# An antibody against the strand and helix of a dodecin

A tryptophan on a β-strand is the landmark of this site on a dodecin family protein from Actinomycetota, with a helix and several charged side chains nearby. The binder is an antibody Fv. All structures and outcomes here come from a computational model and have not been verified by experiment.

Target sequence: MRYAEIRLVSGDVHAVEGTLEEVEKGLSDAARSGQARLAWFKEHDTGDQIGINPAHVAVLRASETSD

Starting heavy and light chains: VH: EVQLVESGGGLVQPGGSLRLSCAASGFTFSDYEMHWVRQAPGKGLEWVASIYPETGRTYYADSVKGRFTISADTSKNTAYLQMNSLRAEDTAVYYCARLILYRPGYPEGALDYWGQGTLVTVSS VL: DIQMTQSPSSLSASVGDRVTITCRASQSIYDFLAWYQQKPGKAPKLLIYSASTLQSGVPSRFSGSRSGTDFTLTISSLQPEDFATYYCQQSLKTPWTFGQGTKVEIK

A model of the two together, with the target as the first chain:
Amino acid sequence: MRYAEIRLVSGDVHAVEGTLEEVEKGLSDAARSGQARLAWFKEHDTGDQIGINPAHVAVLRASETSD
Amino acid sequence: EVQLVESGGGLVQPGGSLRLSCAASGFTFSDYEMHWVRQAPGKGLEWVASIYPETGRTYYADSVKGRFTISADTSKNTAYLQMNSLRAEDTAVYYCARLILYRPGYPEGALDYWGQGTLVTVSS
Amino acid sequence: DIQMTQSPSSLSASVGDRVTITCRASQSIYDFLAWYQQKPGKAPKLLIYSASTLQSGVPSRFSGSRSGTDFTLTISSLQPEDFATYYCQQSLKTPWTFGQGTKVEIK
Repeated sequence: MRYAEIRLVSGDVHAVEGTLEEVEKGLSDAARSGQARLAWFKEHDTGDQIGINPAHVAVLRASETSD
Repeated sequence: EVQLVESGGGLVQPGGSLRLSCAASGFTFSDYEMHWVRQAPGKGLEWVASIYPETGRTYYADSVKGRFTISADTSKNTAYLQMNSLRAEDTAVYYCARLILYRPGYPEGALDYWGQGTLVTVSS
Repeated sequence: DIQMTQSPSSLSASVGDRVTITCRASQSIYDFLAWYQQKPGKAPKLLIYSASTLQSGVPSRFSGSRSGTDFTLTISSLQPEDFATYYCQQSLKTPWTFGQGTKVEIK
């Protein structure tokens, strides 16, 4: 299973389910939407929904879970 | 064609055990979370447990935690619910259901296909 | 746990009526709300997910909306096959929880 790490400007890091491309598209779509304030992902470790403010994303990085 | 078929329900005494099966077909089983939802006679729906078959991650309702175990066998496209220490309040129709495919970035979470249900009756 | 409170518990309506059913979450669940239809002796059927997205194959007379923690299922013109019980369900956090159901009966 592939996941991506999202590092926020605060320094907090969240691992979310999805490929790098899928997660980037999700962040990008939310940023353009105006109707959706957050981009919603399944958190890798908990399975809970996590809402990410695209304006607060500092780094997006692919991770090695599928290894 | 997506199909989910439950089996293994029946009559059991309090304290007894049953194992439910959910045989899946028509989709890539390992890609989808599988859920058990139950409905007591004349009552509403209650979520019971879920599993993501590829990773084996599981979640449980408090009412069944420690007594029920959800599992999956990807080689058989089958999810299971092992029910131990059964109580009268566990009497219900048990449905298996599939979670809608995850789309990163979107607030999606719903059970799009359900089996026919299997009845579990816990009675002396 | 997040509690889902549906209203009304039941209603009587005629074919052609506009029907609304509401569901209130005990805390913010954003758009993580689904609506299901269940007929006697059958499994539930998904109608709407993500608060307002219509499931494939569901008639367009069904719609969903959100205002804060209040969610509404609307049937714009009730049909004979719509007499059923309707459930809302949140999927933000485990345990997933359902409303108690709303039975829609023929008047």

Numbering is sequential along each chain. Antibody residues are marked heavy or light, and all others belong to the target. At the start, the heavy CDR-H3 loop lies along W40, F41 and K42, CDR-H2 reaches M1 and the H44 loop, and the light chain touches W40 and Q49. Each candidate is compared with the baseline, the best design so far.

## The heavy-chain loops along the W40 strand

What happens with heavy E33→D / heavy R57→Y / light T94→H? The modelled interaction gets much weaker, and the candidate has no reliable pose. In the baseline, heavy E33 forms a salt bridge with K42, heavy R57 hydrogen-bonds to the H44 backbone, and light T94 grazes D48. Shortening the acid or removing the arginine could matter, but no swap can be singled out.

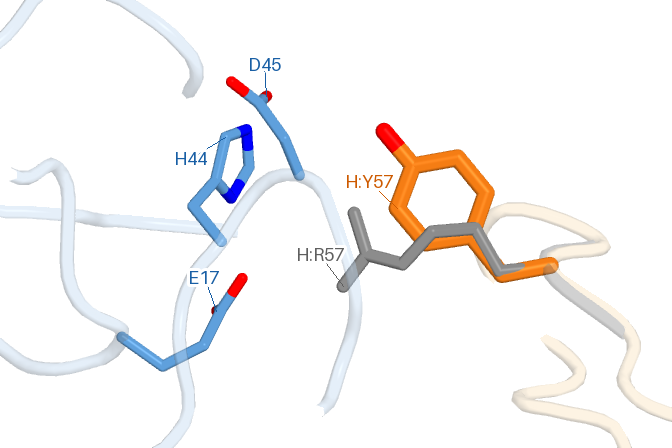
Heavy R57→Y laid onto the baseline pose near E17, H44 and D45, with the old side chain gray, the new one orange and target residues blue. Each close-up shows one of several predicted models, with close polar atoms joined by dashes; a bond that most other predictions lack is treated as absent in the text.

How does heavy G105→K fare in CDR-H3? Predicted binding is far weaker, with no dependable placement on the target. The glycine makes a backbone-to-backbone hydrogen bond with W40. Glycine allows backbone angles and close approaches that other residues resist, and this bond may need that freedom.

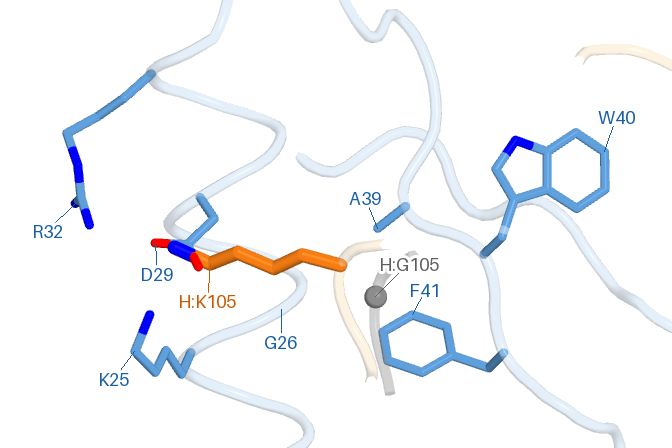
Heavy G105→K laid onto the baseline pose, with K25, G26, D29 and W40.

And heavy P104→L, next door? The modelled interaction weakens. Proline rests against E22, V23 and F41, while leucine keeps E22 and F41 but loses V23. Heavy Y102 also gives up its contacts with E17 and F41, although the loop gains some with R37. The proline ring probably shapes the loop as well as touching the target.

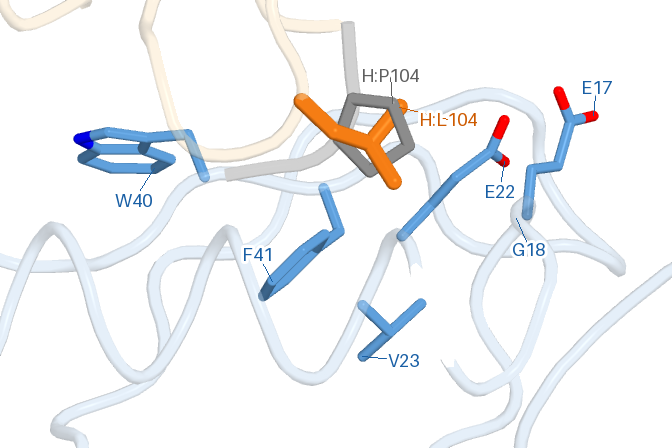
Heavy P104→L beside E22, V23 and F41.

What does heavy Y102→K do? The modelled interaction is essentially unchanged, and the baseline stays. Tyrosine lies against E17, F41 and K42 and hydrogen-bonds to the backbones of E17 and K42, whereas lysine only brushes Q49. The contacts do not explain why losing so much costs so little.

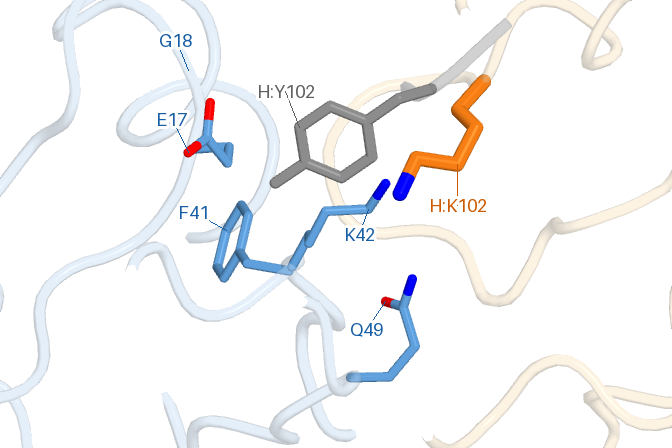
Heavy Y102→K with E17, F41, K42 and Q49.

What about heavy G105→L? This candidate's modelled interaction is weaker. Leucine leans on G26 and D29 in the helix, but the glycine's backbone bond to W40 disappears, as does the hydrogen bond from heavy Y106 to D29. The new packing seems a poor trade for those bonds.

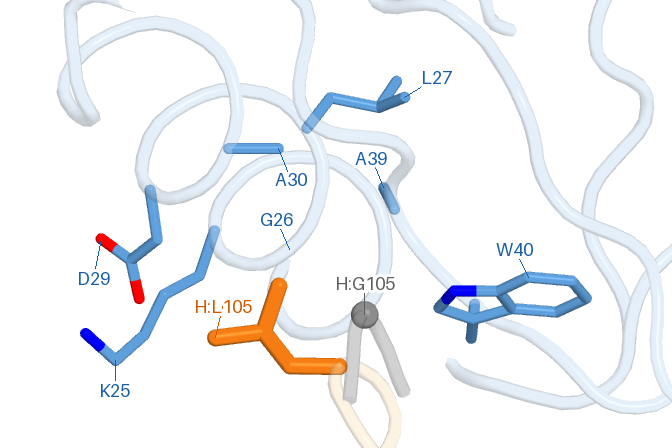
Heavy G105→L near G26, D29 and W40.

Where does heavy T55→A / heavy R57→Y / heavy Y106→L lead? It gives a weaker modelled interaction. Heavy position 55 hardly meets M1 either way, and heavy Y57 still touches H44 but lacks the arginine's hydrogen bond. Heavy L106 keeps the backbone bond to W40 while losing the tyrosine's packing and hydrogen bond with D29. Either lost bond could contribute.

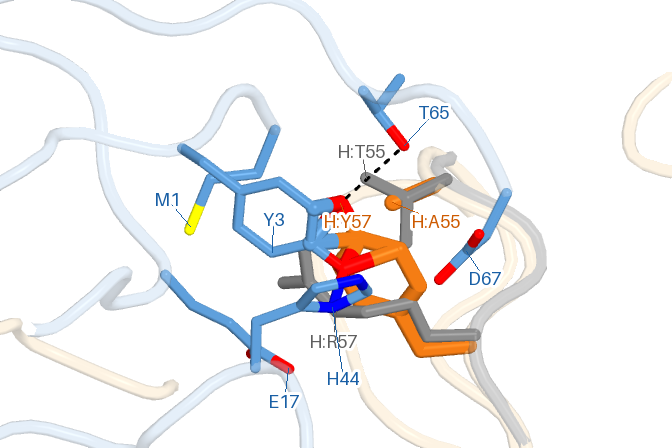
Heavy R57→Y / heavy T55→A near M1, E17 and H44, with the old binder laid onto the new pose.

## CDR-H2 and CDR-L3

What follows from heavy Y52→K? The modelled interaction gets stronger, and this candidate becomes the baseline. Tyrosine lies against M1, whereas lysine forms a salt bridge with E17. Pairing with that acid plausibly outweighs the lysine's closeness to the positive K42.

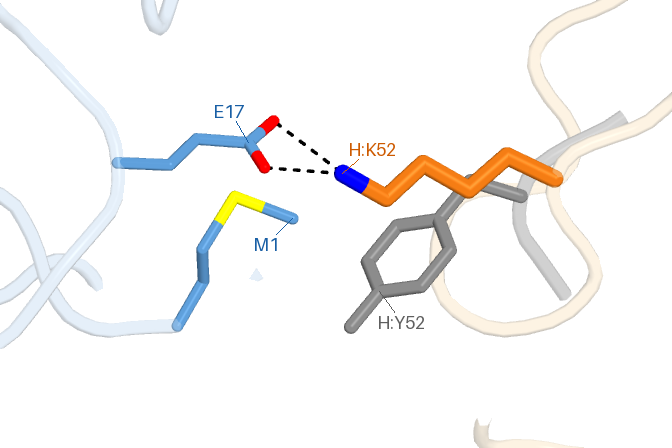
Heavy Y52→K with M1 and E17.

How does light S91→G in CDR-L3 compare? Predicted binding strengthens, so the swap is carried forward. Both residues make only glancing contact with Q49, but heavy E108 gains a salt bridge with K42. The effect is probably indirect, perhaps because removing the side chain lets CDR-H3 settle differently.

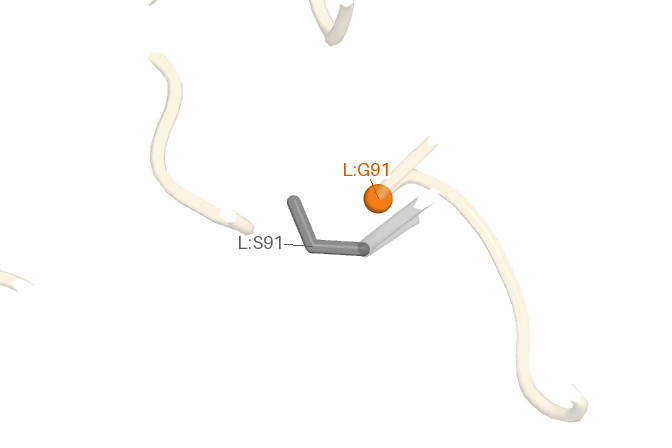
Light S91→G, with no target residue close enough to be drawn.

## The tip of CDR-H3

What does the model make of heavy P104→Q? The interaction gets much weaker, and no trustworthy pose emerges. In this baseline the proline sits against E22 and F41. Glutamine is flexible and polar, so it probably neither braces the turn nor suits the aromatic ring of F41.

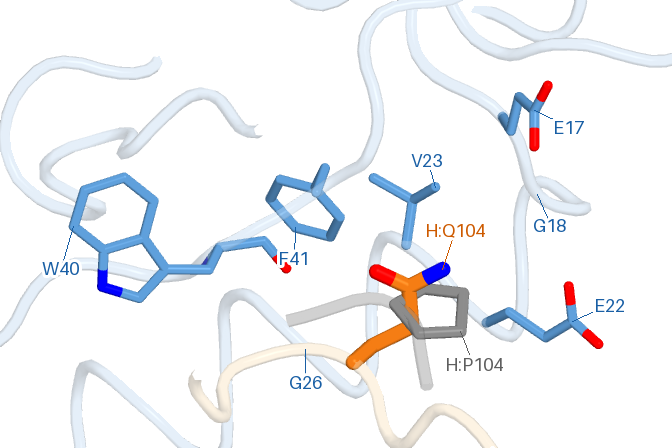
Heavy P104→Q among E22, V23 and F41.

And heavy P104→T? The modelled interaction is again far weaker, without a settled pose. Threonine is close to proline in size, which suggests that compactness alone is not enough beside E22 and F41. It lacks the ring that restrains the backbone.

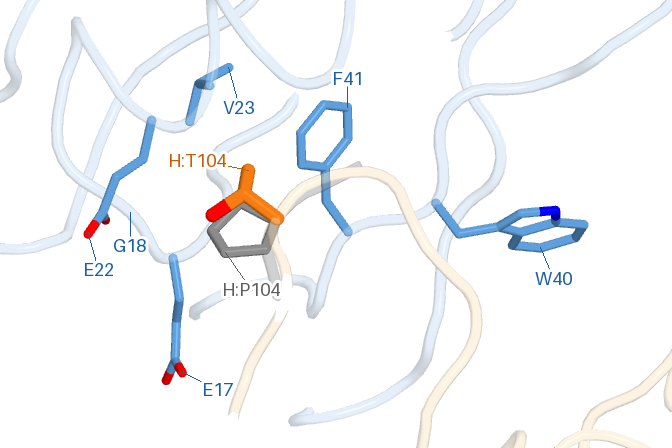
Heavy P104→T next to E22, V23 and F41.

## Around K42 and Q49

What comes of heavy E108→T? The modelled interaction holds about level, and the swap is not kept. The glutamate's salt bridge with K42 gives way to a threonine hydrogen bond with Q49. Heavy E33 also lets go of K42, but heavy E54 takes it up, which may compensate.

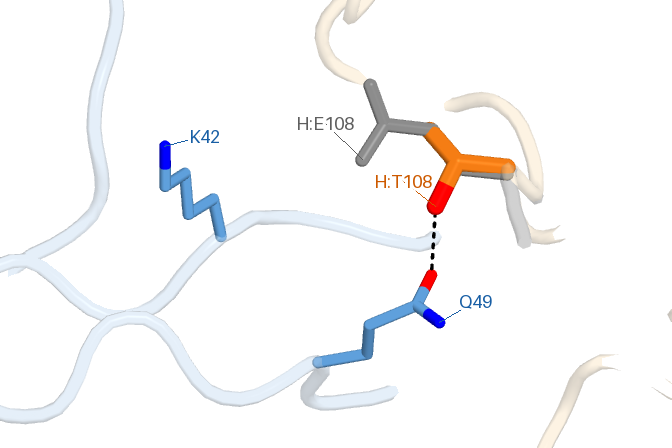
Heavy E108→T with K42 and Q49.

How does heavy E54→D turn out? The modelled interaction gets much weaker. Glutamate only skims M1 in this baseline, and aspartate makes no lasting contact. Heavy R57 loses its packing against T46, and light Y30 its packing against L38. The shorter acid may disturb CDR-H2, but these changes do not account for so large a drop.

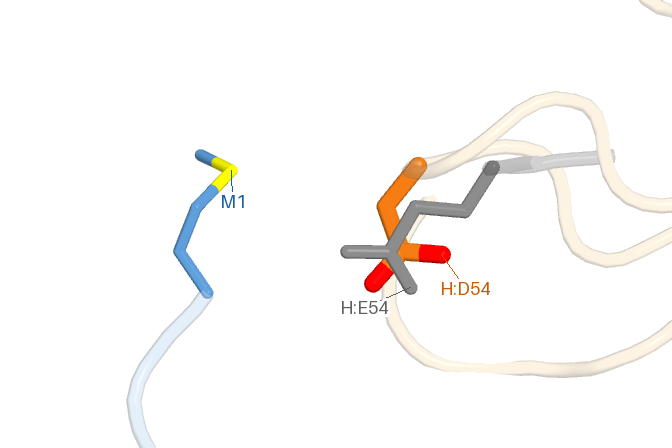
Heavy E54→D near M1.

What is the effect of heavy Y102→G / heavy P107→T / light Y30→R? Predicted binding weakens sharply, leaving no credible pose. The swaps remove the tyrosine beside E17, F41 and K42, along with two rings that rest on W40, heavy P107 and light Y30. Stripping the tryptophan's partners or loosening CDR-H3 could be responsible, and the effects cannot be separated.

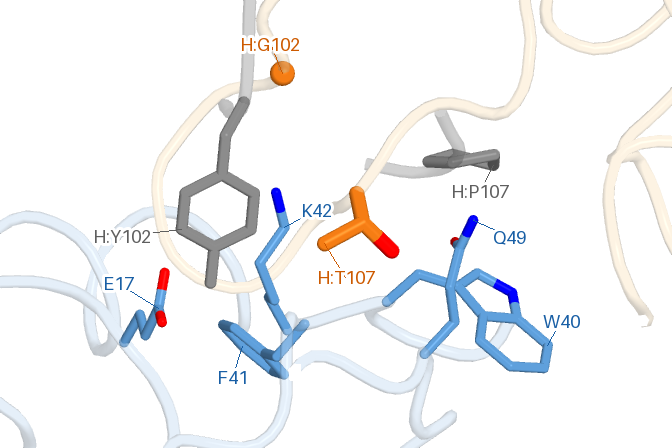
Heavy P107→T / heavy Y102→G laid onto the baseline pose, with E17, W40, F41 and K42.

What about heavy L101→P / heavy E108→T / light Q55→Y? The modelled interaction gets stronger, and all three swaps enter the baseline. Heavy T108 again bonds to Q49, heavy E54 takes over K42 despite lying near the negative E17, and heavy T55 now rests on T46.

Neither heavy position 101 nor light position 55 has a steady target contact before or after. Since heavy E108→T alone made little difference, the gain seems to need at least one of the others, perhaps through loop shape.

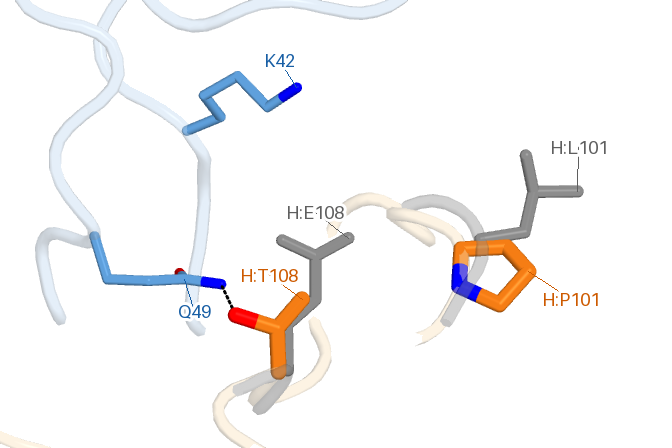
Heavy E108→T / heavy L101→P, with K42 and Q49.

## CDR-H2 and the turn facing the helix

How does heavy R57→Q / heavy P104→I / light D31→E perform? The modelled interaction becomes much weaker, and the pose moves. Heavy R57 pairs with D48 in this baseline, and light D31 with R37. Both salt bridges vanish, with the glutamine bonding to the H44 backbone instead. Isoleucine still touches E22 and F41, but lacks proline's restraint. Any of the three swaps may contribute.

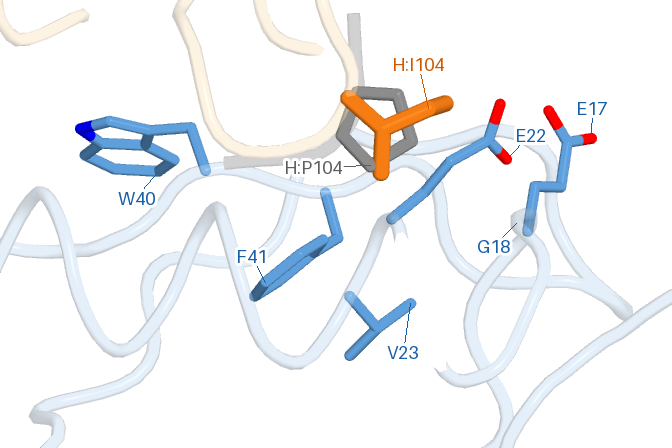
Heavy P104→I beside E22, V23 and F41.

What happens with heavy K52→Y / heavy T108→I / light T94→L? Here the modelled interaction weakens. The lysine, which now hydrogen-bonds to the G47 backbone, yields to a tyrosine that merely brushes M1 and E17. Heavy I108 bonds to Q49 through its backbone, light position 94 stays clear of the target, and heavy E54 loses K42. The result fits the earlier preference for lysine without isolating it.

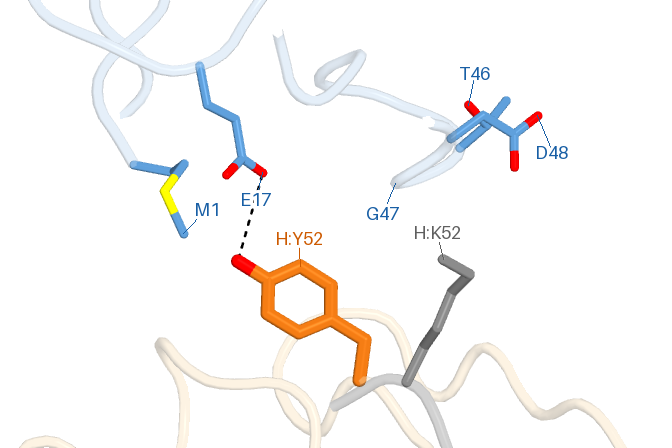
Heavy K52→Y with M1, E17 and G47.

Where does heavy P104→E leave the design? Its modelled interaction is far weaker. The antibody shifts, and glutamate finds no stable contact to replace proline's packing on E22 and F41. Repulsion from E22 may add to the damage, but uncharged replacements also weaken predicted binding, so the missing ring is the likelier common cause.

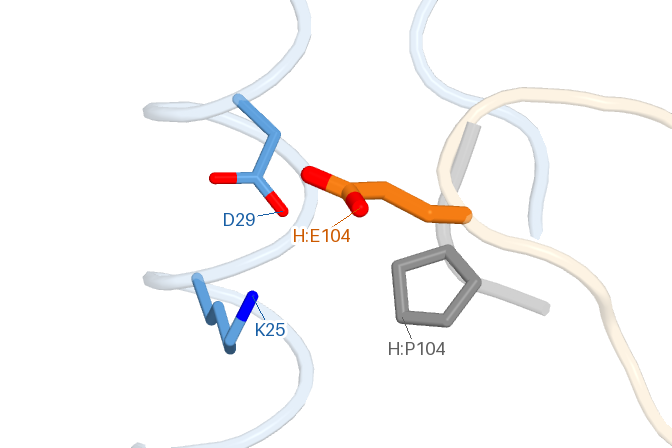
Heavy P104→E near K25 and D29, with the old binder laid onto the new pose.

What does heavy G105→A do? The modelled interaction gets much weaker. Alanine touches F41, but the backbone bond to W40 is lost and the pose changes. Even a methyl group is costly, and the larger leucine cost less on an earlier baseline, so glycine's backbone freedom is a likelier explanation than bulk alone.

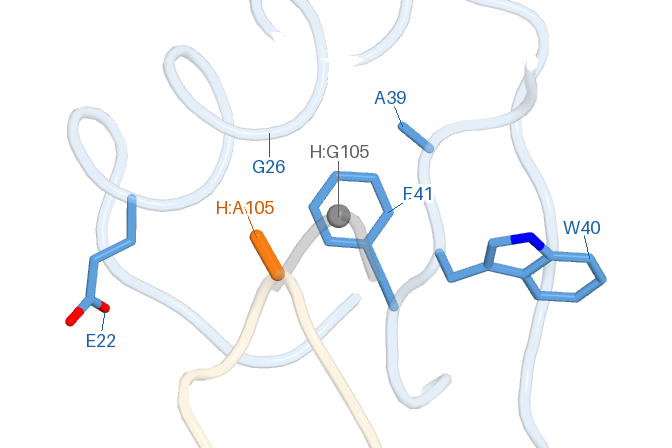
Heavy G105→A with G26, W40 and F41.

## The resulting complex

The best design carries heavy Y52→K / heavy L101→P / heavy E108→T / light Q55→Y / light S91→G. Its modelled interaction is much stronger than the starting design's, and its interface is predicted with confidence.

Final heavy and light chains: VH: EVQLVESGGGLVQPGGSLRLSCAASGFTFSDYEMHWVRQAPGKGLEWVASIKPETGRTYYADSVKGRFTISADTSKNTAYLQMNSLRAEDTAVYYCARLIPYRPGYPTGALDYWGQGTLVTVSS VL: DIQMTQSPSSLSASVGDRVTITCRASQSIYDFLAWYQQKPGKAPKLLIYSASTLYSGVPSRFSGSRSGTDFTLTISSLQPEDFATYYCQQGLKTPWTFGQGTKVEIK

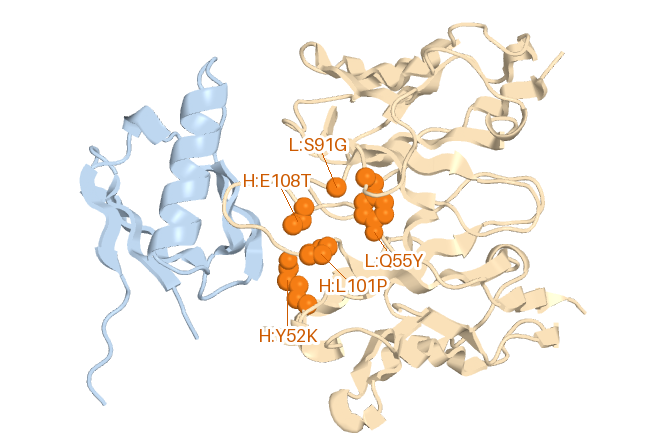
The whole final complex, with the target pale blue, the binder pale orange and side chains that differ from the start as orange spheres.

## What this target wants

The predictions favor a precisely shaped CDR-H3 against the W40 strand. Heavy P104 rests on E22 and F41, while heavy G105 and Y106 bond to the W40 backbone, and the tyrosine also reaches D29. Heavy P107, light Y30 and light F32 place rings against W40, though none was tested alone.

Around that core, the model favors lysine at heavy 52, near E17 and G47, and glutamate over aspartate at heavy 54, which ends up paired with K42. Heavy R57 and light D31 supply opposite charges to D48 and R37, though their separate worth is unknown. Glycine is preferred to serine at light 91, despite making little contact. Heavy 102 tolerates lysine, and heavy 108 accepts glutamate or threonine.

Above all, the predictions argue against replacing heavy P104 or G105, since every candidate that does so has a weaker modelled interaction.